A binder at this site has to cover an exposed phenylalanine, a leucine and a histidine on a largely helical surface crowded with charged side chains, many of them arginines. The chemical problem is to bury the hydrophobic groups while leaving the charges around them paired or solvated. The target is an RpiR family transcriptional regulator from Mesorhizobium, possibly a single domain of it, and the binder is a nanobody. All structures and binding outcomes here come from calculation, with no experiment behind them.

Target sequence: MAASNDCATRIVTFADLQRRVAGRQLVFPPQVEKVAAAALARPELLAFESADKIAARAGVSKATVARFARLLGNRNLKEARRVFREELRRRHDINAGRPNC

Starting nanobody: QVQLQESGGGLVQPGGSLRLSCAASGFTLSDLWISWVRQAPEKGLEWVSTIIPSSGAVYYKDSVKGRFTVSRDNAKNTLYLQMNSLKPEDAAQYYCARLDLTDDSDDGGDYSLRGQGTQVTVSS

The predicted pose of the binder on its target:
């Protein structure tokens, strides 16, 4: 059960995350929402900072950071970082692709 | 053999400058995400900056933006960290590290491939 097979529930890109949050297709518990808000505002935070630093910046526990990653459809923060790193790459490379479902 | 070797550390006064070097062998720096990280006494590793493959775009932690600059010399396969306006809180052992971007961490984790580091000491 490492990754979801359901394309409708798994967040594959940063833009997908933005869209689902804006459209209320993805709604977070209050503490997780703090991580989501920080991640959407500053993707480099999730791309490169440790779980401890992310938690401190968002004012939550490390467990909450891990739960954010799981709610995006990932096993852990390491896997979730891909979403944010690909967005940073996309911002510097107009050929960054989106996976088809 | 894949290796990274840091150099250029030293003792400086607050407000001073240092230029760190990271020489890579066994791989091409421009193909990979390379980070500068640091470790102060009694603290874990702290992310400082990351250079993106090919494009060479650089992301910095907020506390060093405007003071630190990363550059890459592809001909020498060497990454540099120019540190200006150094503060006591910048004192640490500095490492350059290959950032593992795969799901498989058999390469030893996020910062496992790094050199021995180079010490930066800031004191009056």
């Amino acid at each position: 059960m490492a990754a979801s097979n359901d394309c409708a529930t798994r967040i594959v890109t940063f833009a997908d995350l933005q869209r689902r949050v804006a459209g209320r297709q993805l709604v977070f518990p209050p503490q997780v929402e703090k991580v989501a808000a920080a991640a959407l505002a500053r993707p480099e935070l999730l791309a490169f900072e440790s779980a401890d630093k992310i938690a401190a910046r968002a004012g939550v526990s490390k467990a909450t950071v891990a739960r954010f990653a799981r709610l995006l459809g990932n096993r852990n923060l390491k896997e979730a970082r891909r979403v944010f790193r690909e967005e940073l790459r996309r911002r510097h490379d107009i050929n960054a692709g989106r996976p088809n479902c | 053999q894949v290796q990274l070797q840091e150099s250029g550390g030293g003792l400086v006064q607050p407000g001073g400058s240092l230029r760190l070097s990271c020489a890579a062998s066994g791989f091409t720096l421009s193909d990979l995400w390379i980070s500068w990280v640091r470790q102060a006494p009694e603290k874990g590793l702290e992310w400082v900056s990351t250079i993106i493959p090919s494009s060479g775009a650089v992301y910095y932690k907020d506390s060093v933006k405007g003071r630190f600059t990363v550059s890459r010399d592809n001909a020498k396969n060497t990454l540099y960290l120019q540190m200006n306006s150094l503060k006591p809180e910048d004192a640490a052992q500095y490492y350059c590290a290959r950032l593992d971007l795969t799901d498989d961490s058999d390469d030893g984790g996020d910062y496992s491939l790094r050199g021995q580091g180079t010490q930066v000491t800031v004191s009056s």

Numbering runs sequentially along each chain rather than by an antibody scheme. Mutations are always in the nanobody, and each variant is built on and compared with the baseline, the best design so far.

Variant 1 combines T50R and P53S in CDR2. T50 rests against target F48, and P53 grazes target R89. The variant is predicted to bind far more weakly than the start. It cannot be placed reliably on the target, so its contacts are unknown. A long, charged arginine may fit poorly beside F48, though the serine could also contribute.

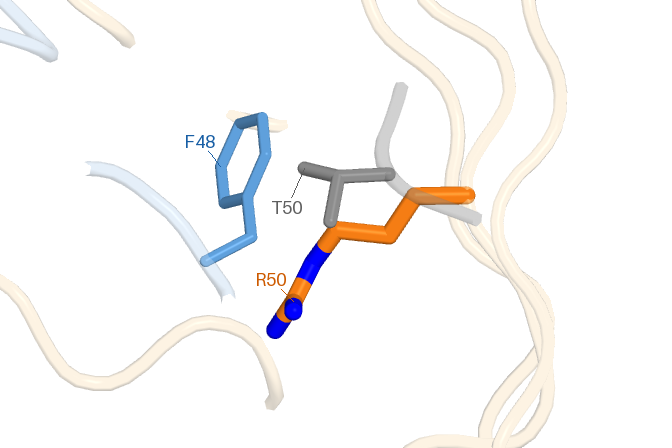
T50R beside target F48, with the old side chain in gray, the new one in orange and the target residue in blue. Dashes in these pictures mark polar contacts in a single prediction; the text goes by what most predictions agree on, which may be fewer bonds.

Variant 2 carries D100S and L101Q in CDR3, where D100 brushes target K78 and L101 lies against target R85. It comes out ahead in the prediction and becomes the baseline. S100 just reaches R85, and Q101 has no lasting partner. The contacts do not explain the gain, although glutamine may suit a partly exposed position better than leucine.

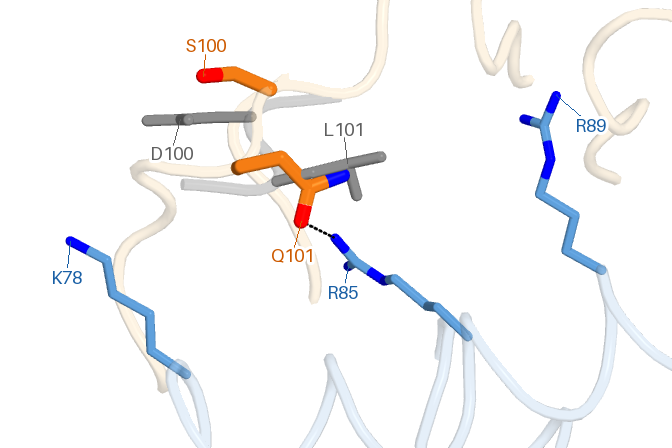
D100S and L101Q with target K78, R85 and R89.

Variant 3 pairs W33T in CDR1 with D103Q in CDR3. W33 spreads across target F48, R85 and R89, while D103 skims target K78. Predicted binding is weaker. T33 hydrogen-bonds to R89 but gives up the ring's packing, and Q103 makes only glancing contacts. Binder E46 also loses its salt bridge to target K53. Removing the broad aromatic surface is the likelier cost.

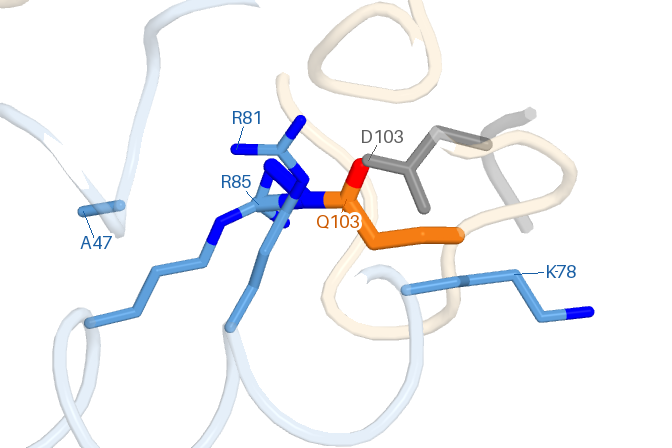
D103Q with target A47, K78, R81 and R85.

Variant 4 introduces P53L and D103G. In the baseline, P53 leans on target R89 and D103 lightly meets target K78. The variant is predicted to bind more tightly, so both mutations carry forward. L53 has no persistent contact and G103 grazes target R85, but the nanobody settles differently, and its S55 gains a hydrogen bond to target H92. Removing a proline and adding a glycine may let the loops adjust.

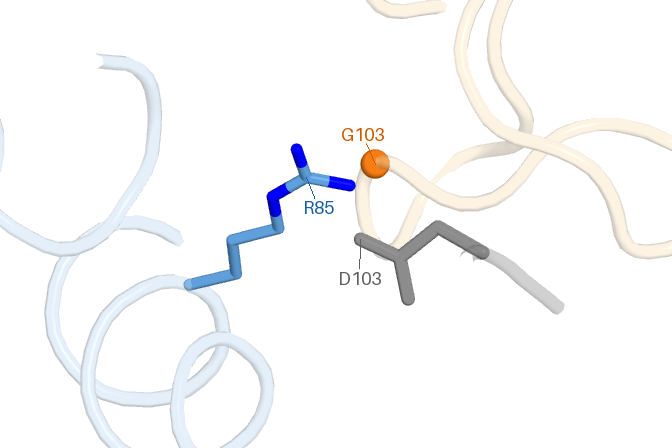
D103G near target R85, with the old binder overlaid on the new pose.

Variant 5 makes W33F and A57P. W33 covers target F48, R85 and R89, and A57 in CDR2 sits against target H92. This pair falls behind in the prediction. F33 keeps F48 and R85 but loses R89. P57 still meets H92, yet the hydrogen bond from binder S55 disappears. Proline may constrain CDR2 unfavorably, but its effect cannot be separated from that of the smaller ring.

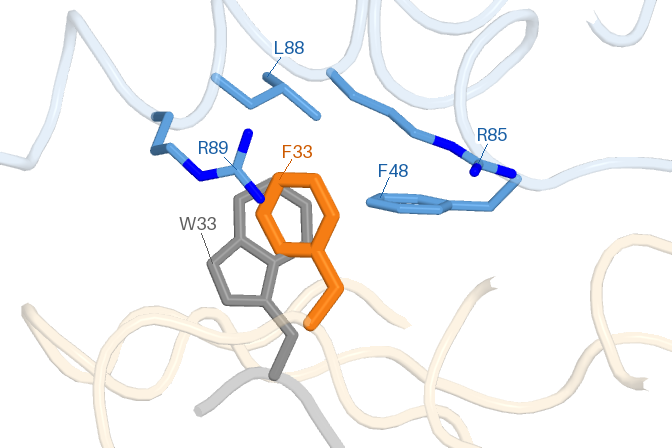
W33F among target F48, R85, L88 and R89.

Variant 6 joins Y59N in CDR2 to G108S in CDR3. Y59 nestles among target E44, F48, L88 and H92 and hydrogen-bonds to the histidine, whereas G108 has no regular partner. The variant is predicted to bind much more weakly. N59 retains only F48, and S108 stays unengaged. The likely cause is loss of the tyrosine, whose ring and hydroxyl supply both packing and a polar link.

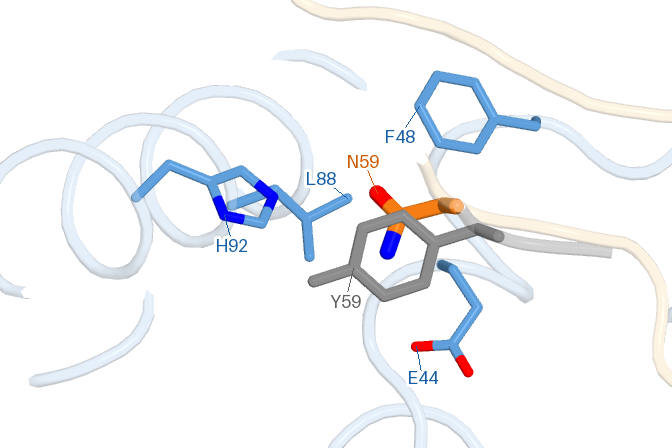
Y59N with target E44, F48, L88 and H92.

Variant 7 carries A57L and D104G. A57 contacts target H92, and D104 in CDR3 forms a salt bridge with target R85. It comes out behind in the prediction. L57 no longer holds against H92, binder Y59 loses its hydrogen bond there, and G104 only skims target K78, E79 and R85. Either the disturbance around the histidine or the missing ion pair could be responsible.

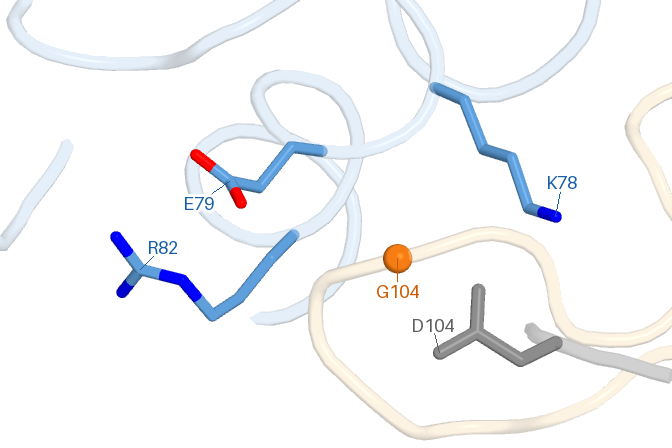
D104G with target K78, E79 and R82, the old binder superposed on the new pose.

Variant 8 combines A57I, at the alanine facing target H92, with T102L, at a CDR3 threonine lacking a stable contact. Predicted binding is essentially unchanged, and the baseline stands. In a shifted arrangement, I57 stays against H92, L102 brushes target R82, and binder S54 hydrogen-bonds to target D93. Position 57 can apparently take some bulk when its neighbors adjust.

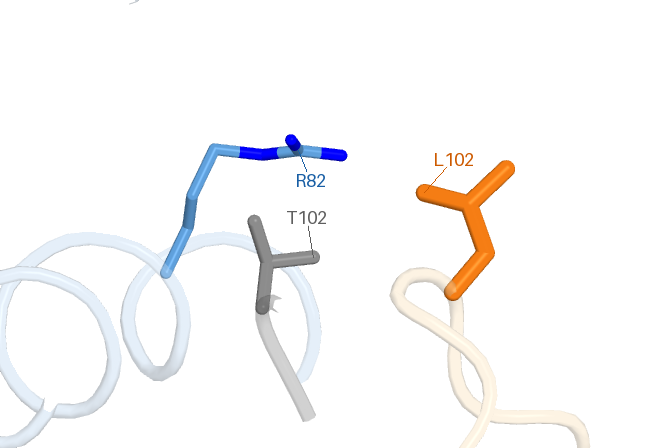
T102L near target R82, with the old binder laid over the new pose.

Variant 9 makes D104K and Y111A in CDR3. D104 pairs with target R85, and Y111 lightly contacts target F48 and R85. The prediction puts it level with the baseline, and it is not kept. K104 grazes target R82, A111 is unengaged, and binder Q101 now rests on target R89. The D104 salt bridge seems dispensable or readily compensated, which weakens it as an explanation for variant 7.

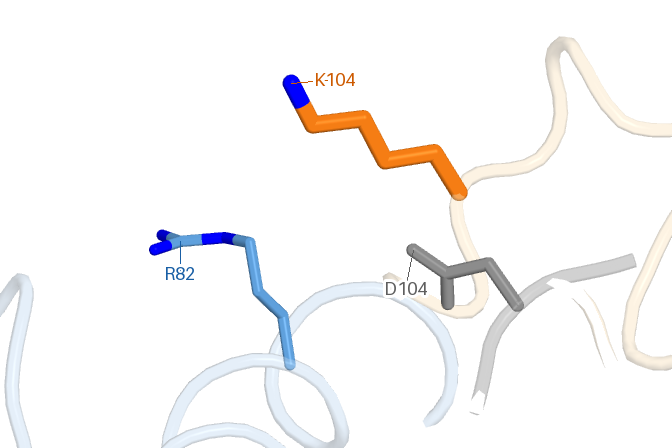
D104K near target R82, with the old binder aligned to the new pose.

Variant 10 pairs A57H with D110P. A57 touches target H92, while D110 in CDR3 makes its own salt bridge to target R85. The variant is predicted to bind about as tightly as the baseline, which stays. H57 keeps the H92 contact, and P110 only just reaches R85. This ion pair also looks replaceable, unless the new histidine offsets its loss.

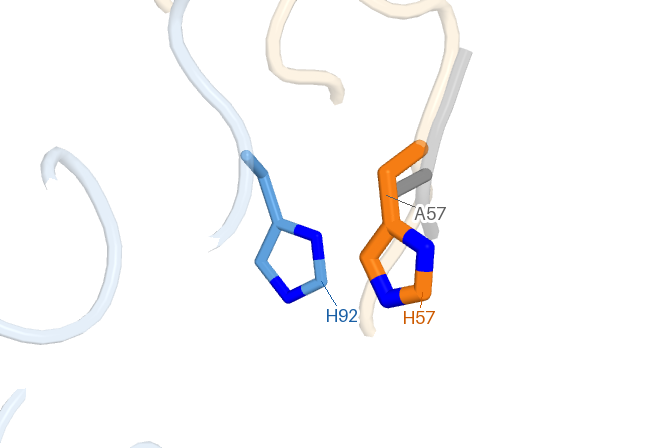
A57H beside target H92.

Variant 11 introduces T50H and A57T, at residues lying against target F48 and H92 respectively. It comes out far behind in the prediction. Both contacts survive, and T57 adds a hydrogen bond to H92, but target R85 loses its packing with binder W33 and its salt bridge with binder D110. One reading is that the larger residue at position 50 unsettles the neighboring interface.

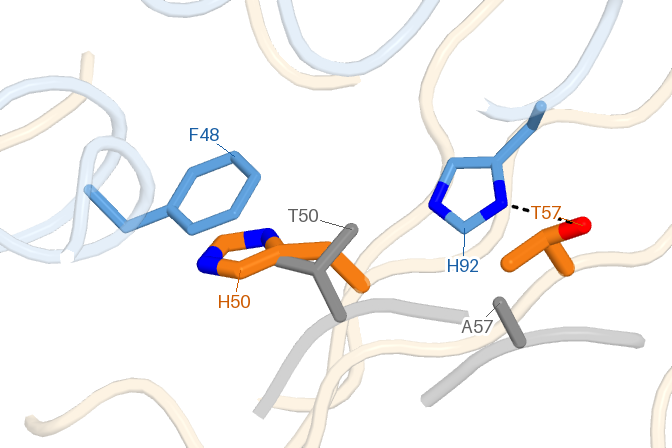
T50H and A57T with target F48 and H92.

Variant 12 carries W33E and Y111E. W33 spans target F48, R85 and R89, and Y111 sits at the fringe of F48 and R85. Predicted binding is far weaker. E33 forms a salt bridge with R89, E111 finds no partner, and the repositioned nanobody loses the contacts of its I52 and S55 with target H92. Even among arginines, a complementary charge seems a poor exchange for aromatic packing.

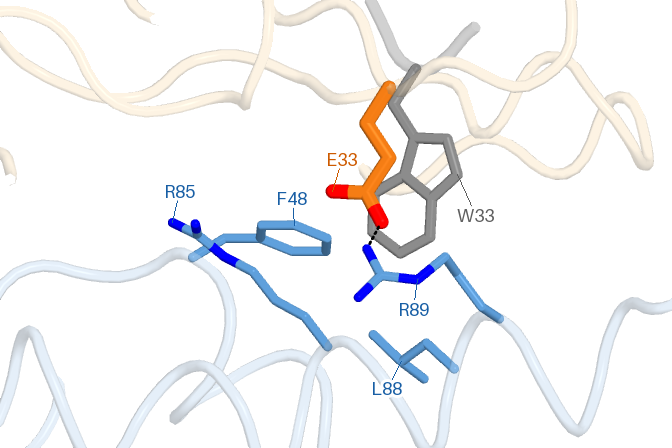
W33E with target F48, R85, L88 and R89.

Variant 13 combines L32Y in CDR1 with G103R. L32 has no consistent contact, and G103 brushes target R85. The variant is predicted to bind more tightly and takes over as the baseline. The nanobody reorients, with Y32 still unengaged and R103 lightly meeting target R82 and E86. Attraction to E86 or an indirect effect of Y32 on its neighbor W33 is plausible, but such faint contacts settle neither.

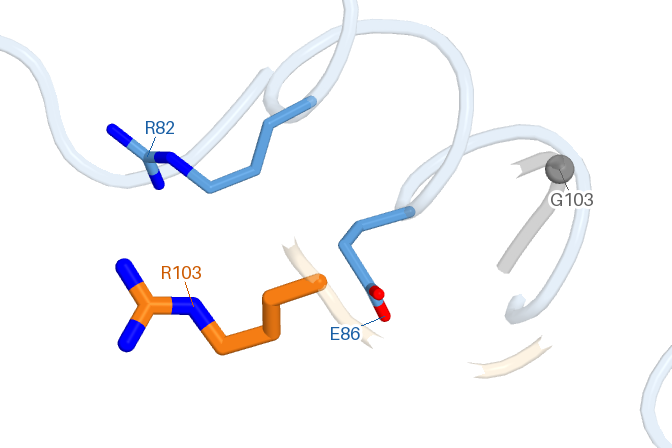
G103R with target R82 and E86, the old binder overlaid on the new pose.

Variant 14 makes S54D and D110S. S54 in CDR2 now hydrogen-bonds to the backbone of target H92, and D110 pairs with target R85. It falls behind in the prediction. The binding geometry changes, and neither new residue keeps a partner. Since the D110 bridge is lost without evident cost in variant 10, suspicion leans toward S54D, as aspartate lacks serine's hydrogen-bond donor.

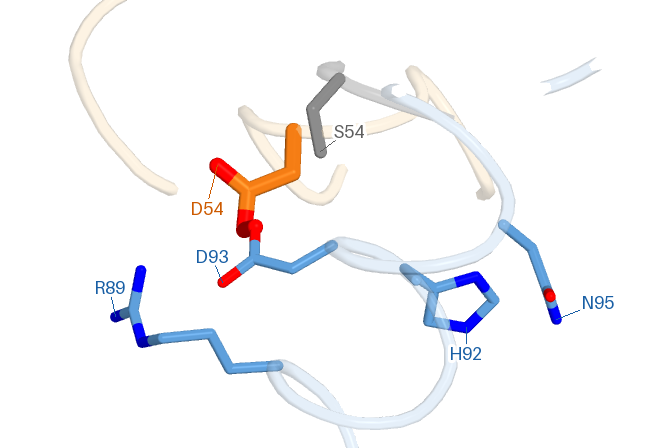
S54D with target R89, H92, D93 and N95.

Variant 15 pairs W33I with S54N. W33 now reaches target L88 as well as F48, R85 and R89, and S54 bonds to the target backbone at H92. The variant is predicted to bind far more weakly. I33 holds only R89, and N54 does not replace the hydrogen bond. Hydrophobicity alone seems insufficient at position 33, where a branched chain cannot span what a flat ring does, though S54N may share the cost.

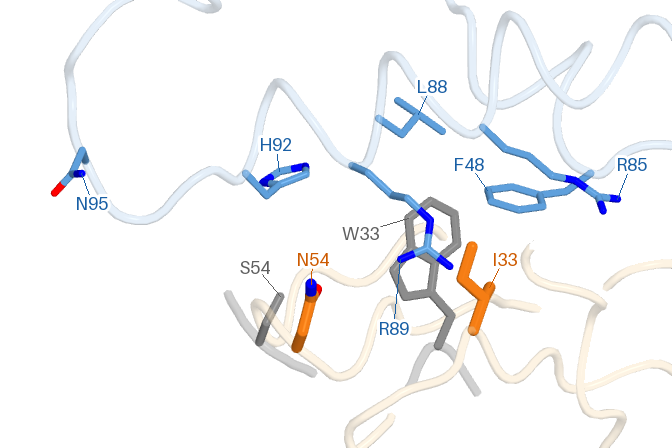
W33I and S54N with target F48, R85, L88, R89, H92 and N95.

Variant 16 brings together A57T and Y59N. Both old residues meet target H92, and Y59 also lies against target E44, F48 and L88. It comes out far behind in the prediction. In the altered pose, N59 keeps E44 and F48, but neither new residue holds H92. A large loss with Y59N in different company strengthens the case that the tyrosine matters.

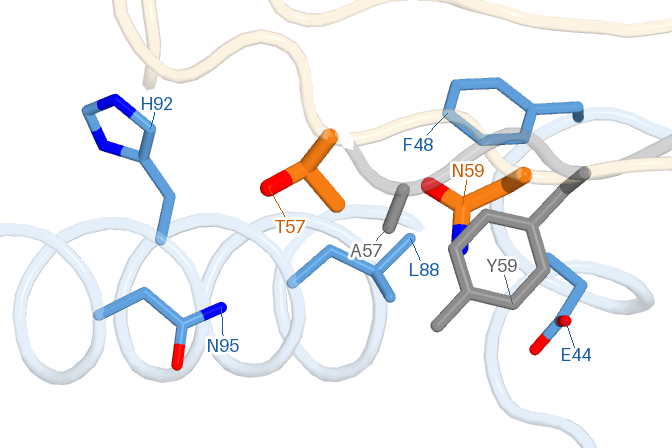
A57T and Y59N with target E44, F48, L88, H92 and N95.

Variant 17 carries A57S and R103L. A57 rests on target H92, and R103 skims target R82 and E86. Predicted binding is weaker. Yet S57 adds a hydrogen bond to H92, and L103 presses more closely on R82 and E86, so the contacts do not account for the result. Leucine may shield those charges from water while offering them no polar partner.

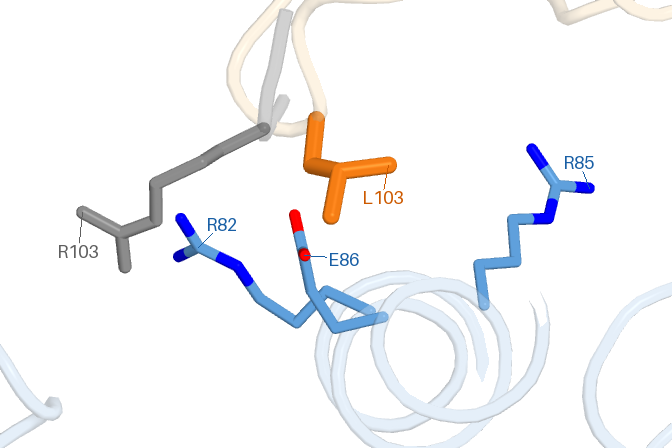
R103L with target R82, R85 and E86.

Variant 18 combines W33F with S100N. W33 covers target F48, R85, L88 and R89, while S100 has no settled contact. The prediction is roughly a tie, leaving the baseline in place. F33 keeps all but L88, which binder I52 picks up as the nanobody moves, and N100 remains free. A smaller aromatic ring appears adequate here, hinting that A57P contributes to the loss in variant 5, although the baselines differ.

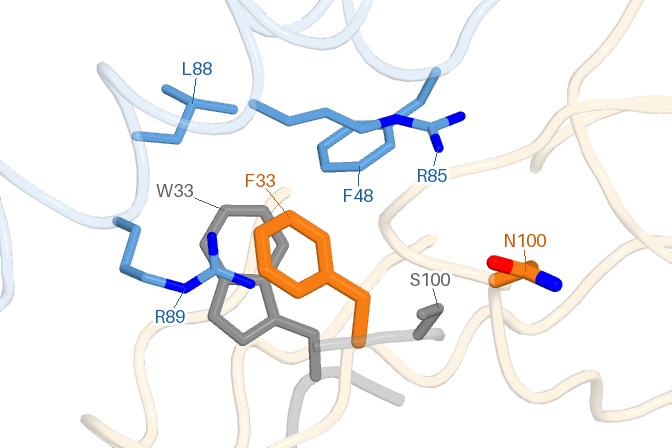
W33F and S100N with target F48, R85, L88 and R89.

Variant 19 introduces T50Q and S105R. T50 abuts target F48, and S105 in CDR3 has no lasting partner. The variant is predicted to bind much more weakly. Q50 still meets F48 and R105 is unengaged, while the salt bridge from binder E46 to target K53 disappears. The contacts explain little, but each larger replacement for T50 accompanies a large loss, suggesting limited room beside F48.

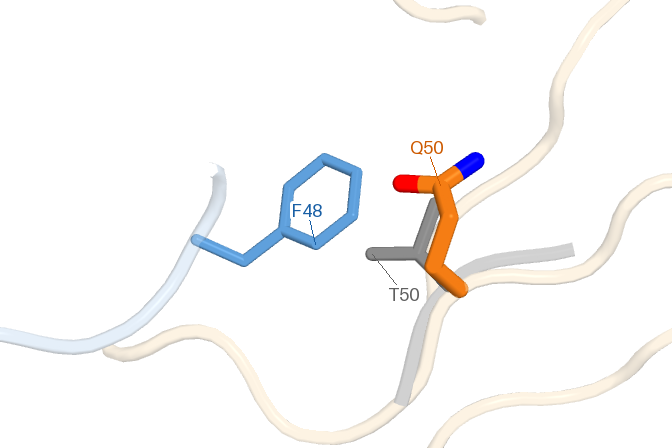
T50Q beside target F48.

The best design overall is variant 13, which differs from the start by L32Y, P53L, D100S, L101Q and D103R. It is predicted to bind far more tightly than the start, with a confidently modelled interface.

Final nanobody: QVQLQESGGGLVQPGGSLRLSCAASGFTLSDYWISWVRQAPEKGLEWVSTIILSSGAVYYKDSVKGRFTVSRDNAKNTLYLQMNSLKPEDAAQYYCARLSQTRDSDDGGDYSLRGQGTQVTVSS

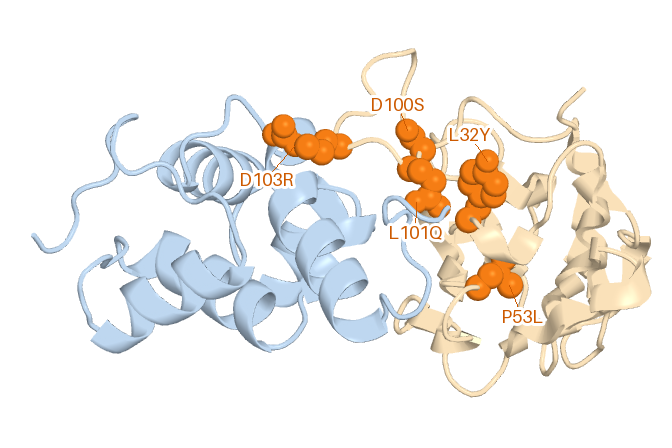
The final complex, with the target in pale blue, the nanobody in pale orange and side chains that differ from the start as orange spheres.

The predictions favor a binder that surrounds target F48 with its W33, W47, T50, Y59 and L99, and meets target H92 with its I52, S54, S55, A57 and Y59. Because mutations come in pairs, individual preferences remain inferences. The clearest are an aromatic ring at binder position 33, a compact residue such as threonine at 50 and tyrosine at 59. More tentatively, serine suits position 54, and no variant that replaces A57 comes out ahead.

Around this core, binder E46, K61, D62 and D110 form salt bridges, though the last appears replaceable. The predicted gains come from peripheral positions in the loops, including polar residues at 100, 101 and 103. The changes to avoid are enlarging position 50, shrinking 59 to asparagine, and trading the ring at 33 for an aliphatic, small polar or charged side chain, even one that gains a hydrogen bond or salt bridge.